# Nanobody variants against Cytochrome C

Target, Cytochrome C: MGAAGLLVLGTAGTSALQAQEPEFLLYGGKGQTQFLGCLNCSRFDKSSVWNKLGPHGSEFDEATIWSKTGVYGSQYSSLSPWHRHSTEAPEIRDRDGKSYGRFTRNQHGDRTKVESLLWILENYDYVIENLNDVRLEY

Starting nanobody, numbered sequentially along the chain: EVQLVESGGGLVQPGRSLTLSCAASGFTISTYSVGWYRQAPGKQRELVAAIYSGGTYYADSVKGRFTISRDNAKNSIYLQMNSLRPEDTALYYCAAADYDSDSDDPYWGQGTQVTVSS

Predicted structure:
């Protein structure tokens, strides 16, 4: 008797069927041991990359993926998702440690195949310019 | 005009306490998430403490020593800092954000300096 009677919008991240999707946890830095946040958590979650006052989501905390000058957020840093040629970009894992590839704009760098995460990578210029609007989707 | 104004910074000895205040005007903080950031010279700015709709956050380096609070009647945010250490030396900023607006960046104060020195 699954959720057949539950009407939920069929968008990424908000349906009852998507409640079975794992949390996509981002780990970066040398050795891939630095927690960088949850890629699909609510914007109110302190672990979320979408929390605009959060330790992993604020543009104003230099250790986040959104800090344009930080080691994890600069397009010129080999440790950020946004470098187009780096092979050291962060890895996506679930809570059990299963890998979902790298979160990277480098199309040749063991890149994730998760479609919603690929959208962020492929639309980075839009996302960074409209970050507050994008946050509302989470 | 929206403003956040910090006060209460100063020079204190290690082990002592200090209370930072942040008075908001031009908006009502009760519906906002609020937080305190700090930045030391040569260091990255970091979130110290926050109140979200889902609870509170404290950085590991301040847990058990610092307490964030909000007084909606005074439209103010506080940071109680106990057992201060030299590593707490920084410029402290308060911030407030409306998470339901696509057009609003966080409001920021100008900062208040805290110096912990023996």
């Amino acid at each position: 008797m699954g959720a057949a009677g539950l009407l939920v919008l069929g968008t990424a991240g908000t349906s009852a069927l998507q409640a079975q999707e794992p949390e996509f946890l981002l780990y970066g830095g040398k050795g891939q041991t630095q927690f960088l946040g949850c890629l699909n958590c609510s914007r109110f979650d302190k672990s979320s990359v979408w929390n605009k006052l959060g330790p992993h989501g604020s543009e104003f905390d230099e250790a986040t993926i959104w800090s344009k000058t930080g080691v994890y957020g600069s397009q010129y840093s080999s440790l950020s998702p946004w470098h187009r040629h780096s092979t050291e970009a962060p890895e996506i894992r679930d809570r059990d440690g299963k890998s979902y590839g790298r979160f990277t704009r480098n199309q040749h760098g063991d890149r994730t195949k998760v479609e919603s995460l690929l959208w962020i990578l492929e639309n980075y210029d839009y996302v960074i310019e409209n970050l507050n609007d994008v946050r509302l989707e989470y | 005009e929206v403003q956040l104004v910090e006060s209460g910074g100063g020079l204190v000895q290690p082990g002592r306490s200090l209370t930072l205040s942040c008075a908001a005007s031009g908006f009502t903080i009760s519906t906002y998430s609020v937080g305190w950031y700090r930045q030391a010279p040569g260091k990255q700015r970091e979130l110290v403490a926050a109140i979200y709709s889902g609870g509170t956050y404290y950085a590991d380096s301040v847990k058990g020593r610092f307490t964030i609070s909000r007084d909606n009647a005074k439209n103010s945010i506080y940071l109680q800092m106990n057992s201060l250490r030299p590593e707490d030396t920084a410029l402290y900023y308060c911030a407030a954000a409306d998470y339901d607006s696509d057009s609003d960046d966080p409001y920021w104060g100008q900062g208040t300096q805290v110096t912990v020195s023996s």

Every structure and binding outcome here comes from computation, not experiment.

## Y52G, Y57M and A97D

What happens when the binder takes Y52G and Y57M in CDR2 and A97D in CDR3?

Result: Predicted binding is far weaker. Originally, binder Tyr52 lies against target Lys46, Asn51 and Leu53, Tyr57 against target Pro55, and Ala97 against target Lys52 and Leu53. The variant cannot be placed reliably, and no single change can be blamed.

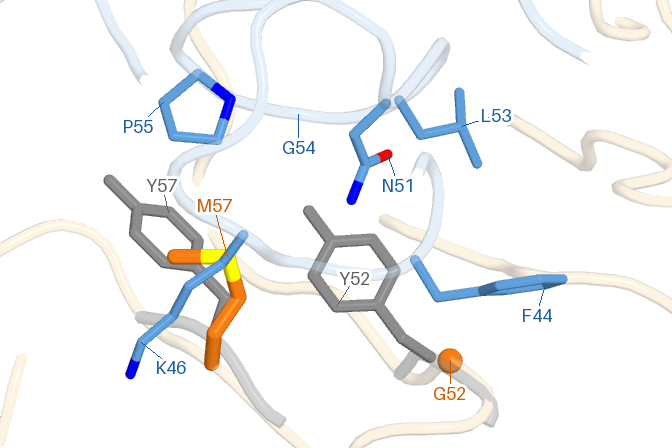
Y52G and Y57M overlaid on the earlier pose, with old side chains gray, new ones orange, and target residues including Lys46 and Pro55 blue. Dashes in these pictures mark polar contacts in a single prediction; the text goes by what most predictions agree on, which may be fewer bonds.

## Y52D

What does Y52D do alone?

Result: Predicted affinity decreases sharply, and no dependable pose emerges. The binder gives up a packed ring that also hydrogen-bonds to the target's Leu53 backbone. A short, charged replacement probably suits this partly nonpolar patch poorly.

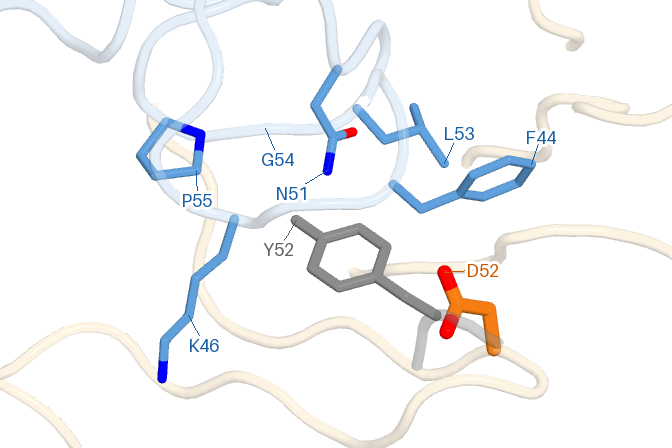
Y52D overlaid on the earlier pose, near target Lys46 and Leu53.

## Y52I, Y57M and D102S

How do Y52I and Y57M fare alongside D102S in CDR3?

Result: The variant comes out ahead in the prediction and becomes the working design. Binder Ile52 trades tyrosine's contacts for target Phe44, which binder Ser53 now also meets. Met57 moves from target Pro55 to Lys46 and Gly54. Ser102 hydrogen-bonds to target Asp133, plausibly relieving repulsion between aspartates, although binder Asp105 loses its bond to target Asn132. This comparison cannot divide the credit.

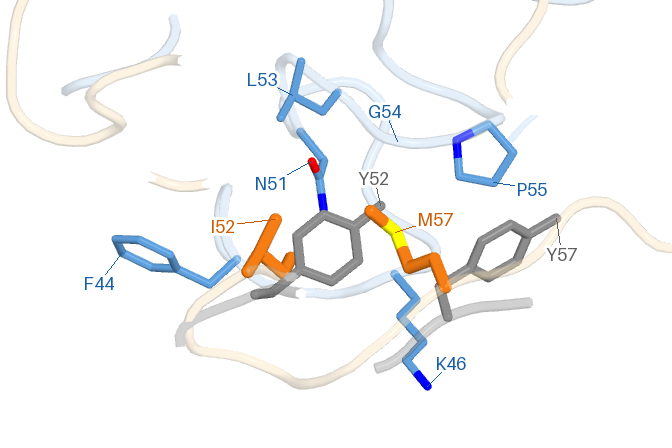
Y52I and Y57M near target Phe44, Lys46 and Gly54.

## V34W, M57H and Y99Q

What follows from V34W in CDR1, M57H, and Y99Q in CDR3?

Result: Together they are predicted to be very harmful. Binder position 34 still only grazes target Leu53, while His57 shifts to target Pro55 and Ile52 leaves target Phe44. Gln99 still forms hydrogen bonds but lacks tyrosine's packing against target Arg43 and Leu53.

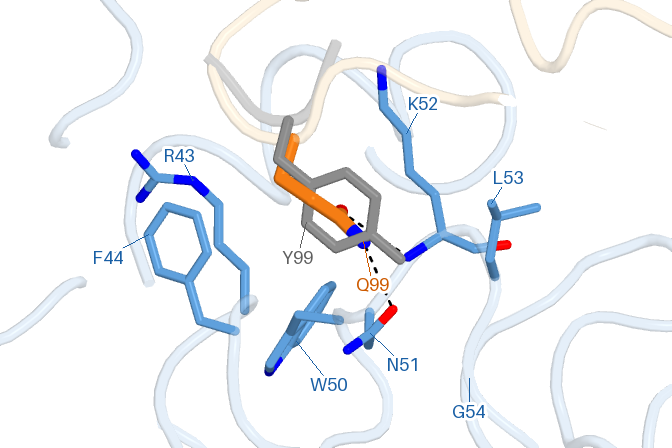
Y99Q among target Arg43, Phe44, Lys52 and Leu53.

## M57Y

Does M57Y, restoring the starting tyrosine, help or hurt?

Result: Predicted binding is much weaker. The ring rests on target Pro55 instead of Lys46 and Gly54, and binder Ile52 switches from target Phe44 to Lys46. Methionine therefore seems the better partner for Ile52.

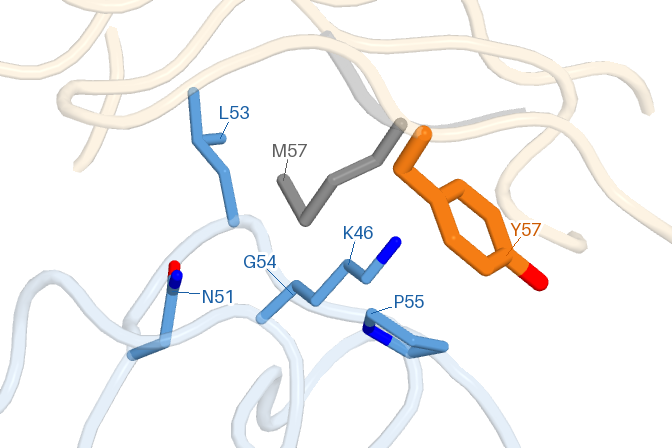
M57Y near target Lys46, Gly54 and Pro55.

## G54D and S103R

What about adding charges to the binder with G54D in CDR2 and S103R in CDR3?

Result: Predicted affinity increases, and both changes join the working design. Binder Gly54 brushes target Phe44, whereas Asp54 has no lasting contact. Position 103 keeps its backbone hydrogen bond to target Asn132. These contacts do not explain the gain.

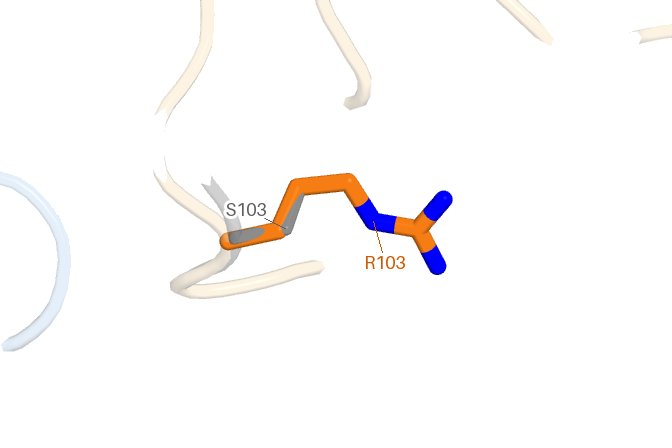
S103R, with no target residue close enough to draw.

## Y99W

How does the larger ring of Y99W fare?

Result: It falls far behind in the prediction, without a credible pose. Binder Tyr99 nestles among target Arg43, Phe44, Asn51, Lys52 and Leu53, a site that may be too tight for tryptophan.

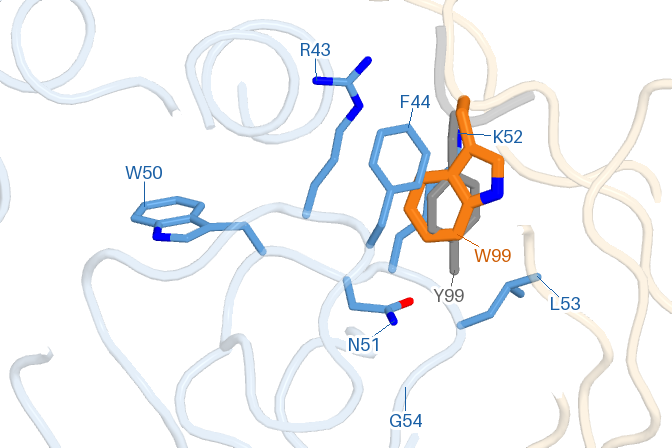
Y99W among target Arg43, Phe44 and Leu53.

## V34F, Y99M and D100I

What if V34F, Y99M and D100I arrive together?

Result: Predicted binding is weaker. Binder position 34 stays marginal, and Met99 keeps much of tyrosine's packing without its side-chain hydrogen bonds. Ile100 exchanges a salt bridge to target Arg43 for a backbone hydrogen bond and contact with target Phe44. A new salt bridge between binder Arg103 and target Asp133 apparently cannot fully compensate.

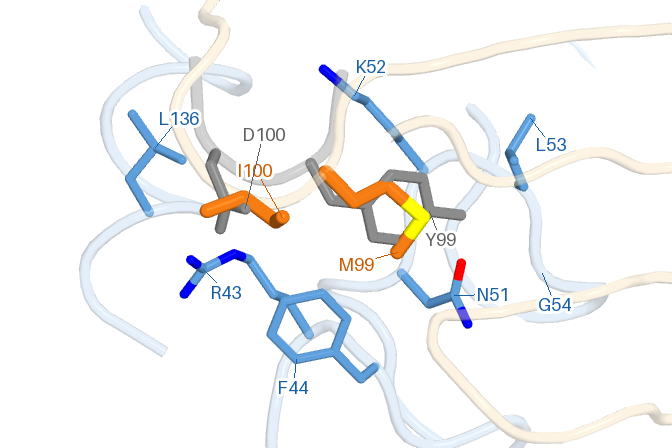
Y99M and D100I near target Arg43 and Phe44.

## D100I

And D100I by itself?

Result: It is predicted to be very harmful, leaving no trustworthy pose. The lost salt bridge to target Arg43 is a likely cause. The previous variant's smaller setback suggests that its other changes cushion this loss.

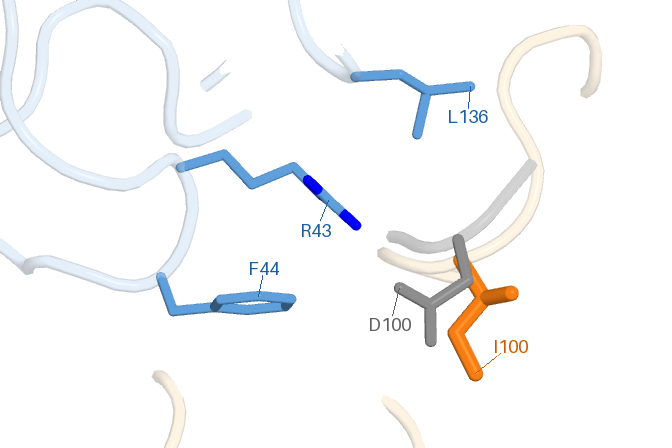
D100I near target Arg43, Phe44 and Leu136.

## M57D and S101F

Where do M57D and the CDR3 change S101F lead?

Result: Predicted affinity decreases steeply. In the working design, Met57 leans on target Lys46, and Ser101's backbone hydrogen-bonds to target Lys52. The variant's placement is uncertain, and either lost packing or added bulk could be responsible.

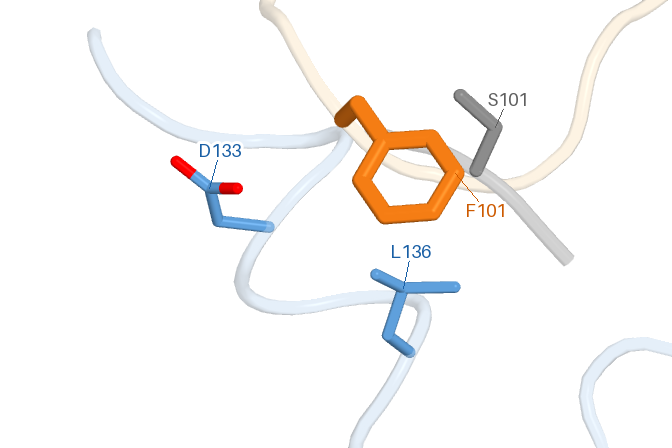
S101F overlaid on the earlier pose, near target Asp133 and Leu136.

## S33R, A97H and S101E

What comes of enlarging small binder residues through S33R in CDR1, A97H and S101E?

Result: The variant comes out far behind in the prediction, with no reliable pose. Beforehand, Ser33 skims target Leu53, Ala97 sits against it, and Ser101 bonds to target Lys52. Crowding is plausible, though the changes cannot be separated.

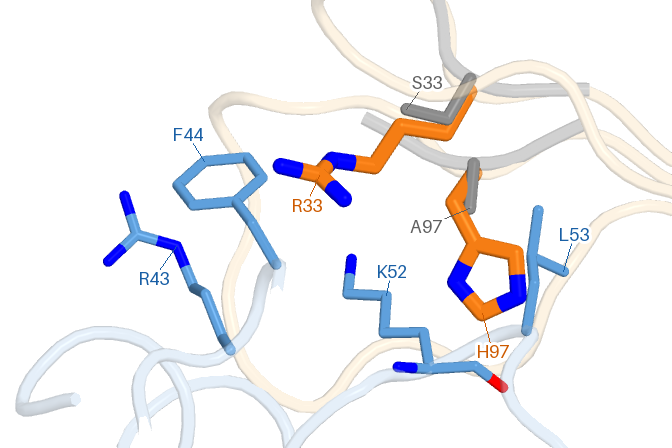
S33R and A97H overlaid on the earlier pose, near target Lys52 and Leu53.

## D104N

What does removing a CDR3 charge with D104N do?

Result: Predicted binding is far weaker. Binder Asp104 only brushes target Asn132, and Asn104 lightly meets target Lys52 as well. Elsewhere, binder Asp105 loses its salt bridge to Lys52 and backbone bond to Asn132, and binder Ser53 leaves target Phe44. Asp104 may act indirectly, by positioning the loop.

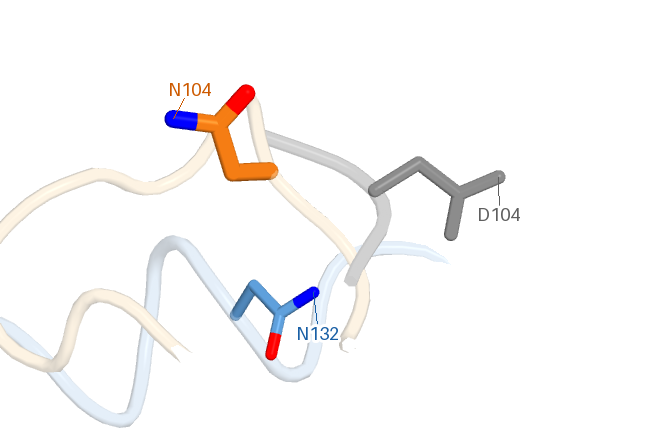
D104N beside target Asn132.

## M57T, S101Y and D105F

How does the binder respond to M57T, S101Y and D105F?

Result: The combination is predicted to be very harmful and yields no convincing pose. It shortens the side chain facing target Lys46, enlarges Ser101, and removes Asp105's salt bridge to target Lys52. Any of these could contribute.

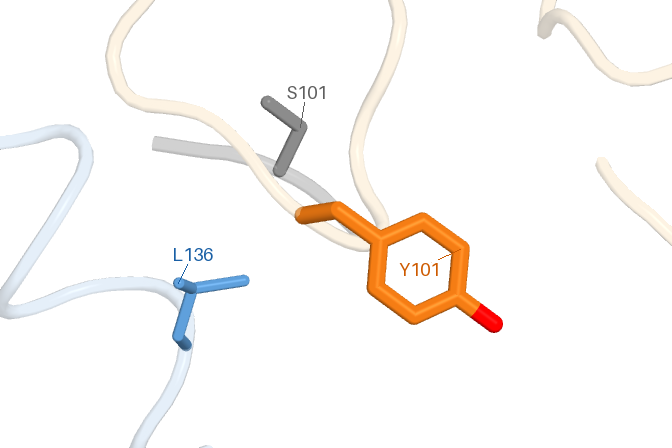
S101Y overlaid on the earlier pose, near target Leu136.

## S102Y

What happens when S102Y puts the hydroxyl on a ring?

Result: Predicted affinity decreases greatly, and the pose becomes uncertain. Binder Ser102 hydrogen-bonds to target Asp133 at close range, an arrangement for which tyrosine is probably too long.

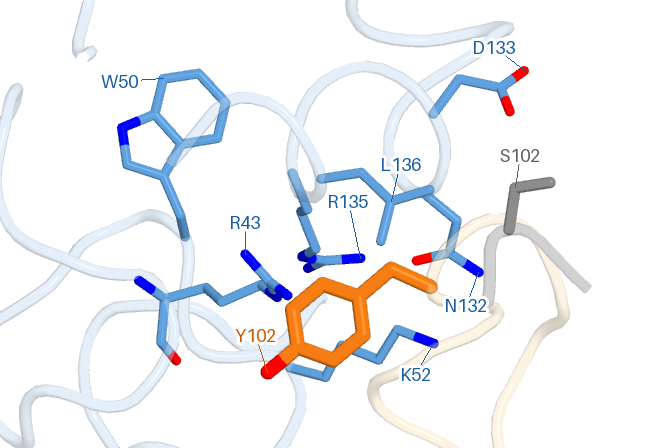
S102Y overlaid on the earlier pose, near target Asn132, Asp133 and Leu136.

## Y99F

What happens when Y99F removes a hydroxyl from a ring?

Result: The change is predicted to be helpful and enters the working design. Binder Phe99 retains tyrosine's packing and its backbone bond to target Arg43. Hydrogen bonds to target Asn51 and Leu53 disappear, as does binder Ser53's contact with target Phe44. The contacts alone do not explain the gain; perhaps those bonds fail to repay the cost of taking the hydroxyl out of water.

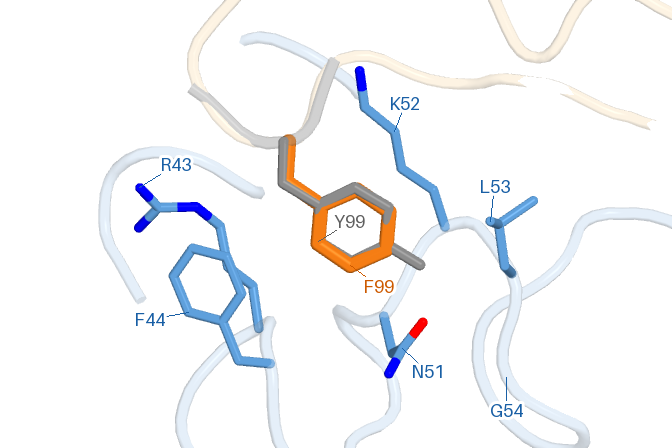
Y99F among target Arg43, Phe44, Asn51 and Leu53.

## What this target wants

The best design overall carries Y52I, G54D, Y57M, Y99F, D102S and S103R: EVQLVESGGGLVQPGRSLTLSCAASGFTISTYSVGWYRQAPGKQRELVAAIISDGTMYADSVKGRFTISRDNAKNSIYLQMNSLRPEDTALYYCAAADFDSSRDDPYWGQGTQVTVSS

Its predicted binding is far stronger than the starting design's, with moderate confidence in the modelled interface.

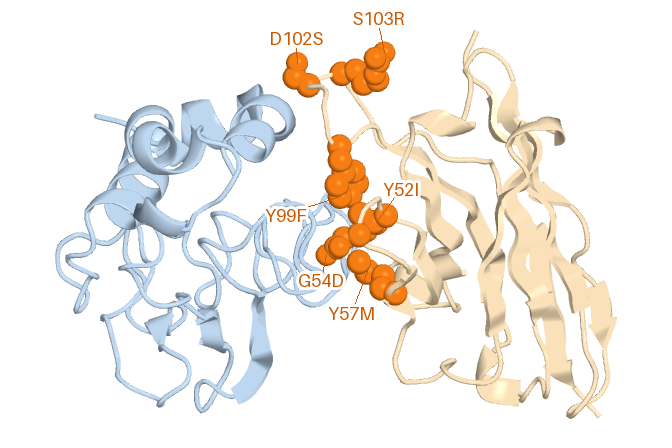
The final complex, with the target pale blue, the binder pale orange and changed side chains as orange spheres.

The predictions favor a CDR3 with phenylalanine at 99, packed between the target's loop segments around Phe44 and Leu53. They also favor aspartates at binder positions 100 and 105, paired with target Arg43 and Lys52, a supporting aspartate at 104, and a small hydrogen-bonding residue at 102 facing target Asp133.

In CDR2, they favor nonpolar Ile52 and Met57 against target Phe44 and Lys46. Binder Asp54 and Arg103 are supported only as a pair. Framework Tyr37, Gln44 and Trp108 meet target Leu53, Glu62 and Phe60, but remain untested.

The predictions argue against aspartate at binder position 52, tyrosine at 57 alongside Ile52, tryptophan at 99, tyrosine at 102, and losing the charge at 100 or 104. Larger residues at 97 and 101 also look risky, though that evidence comes only from combined changes.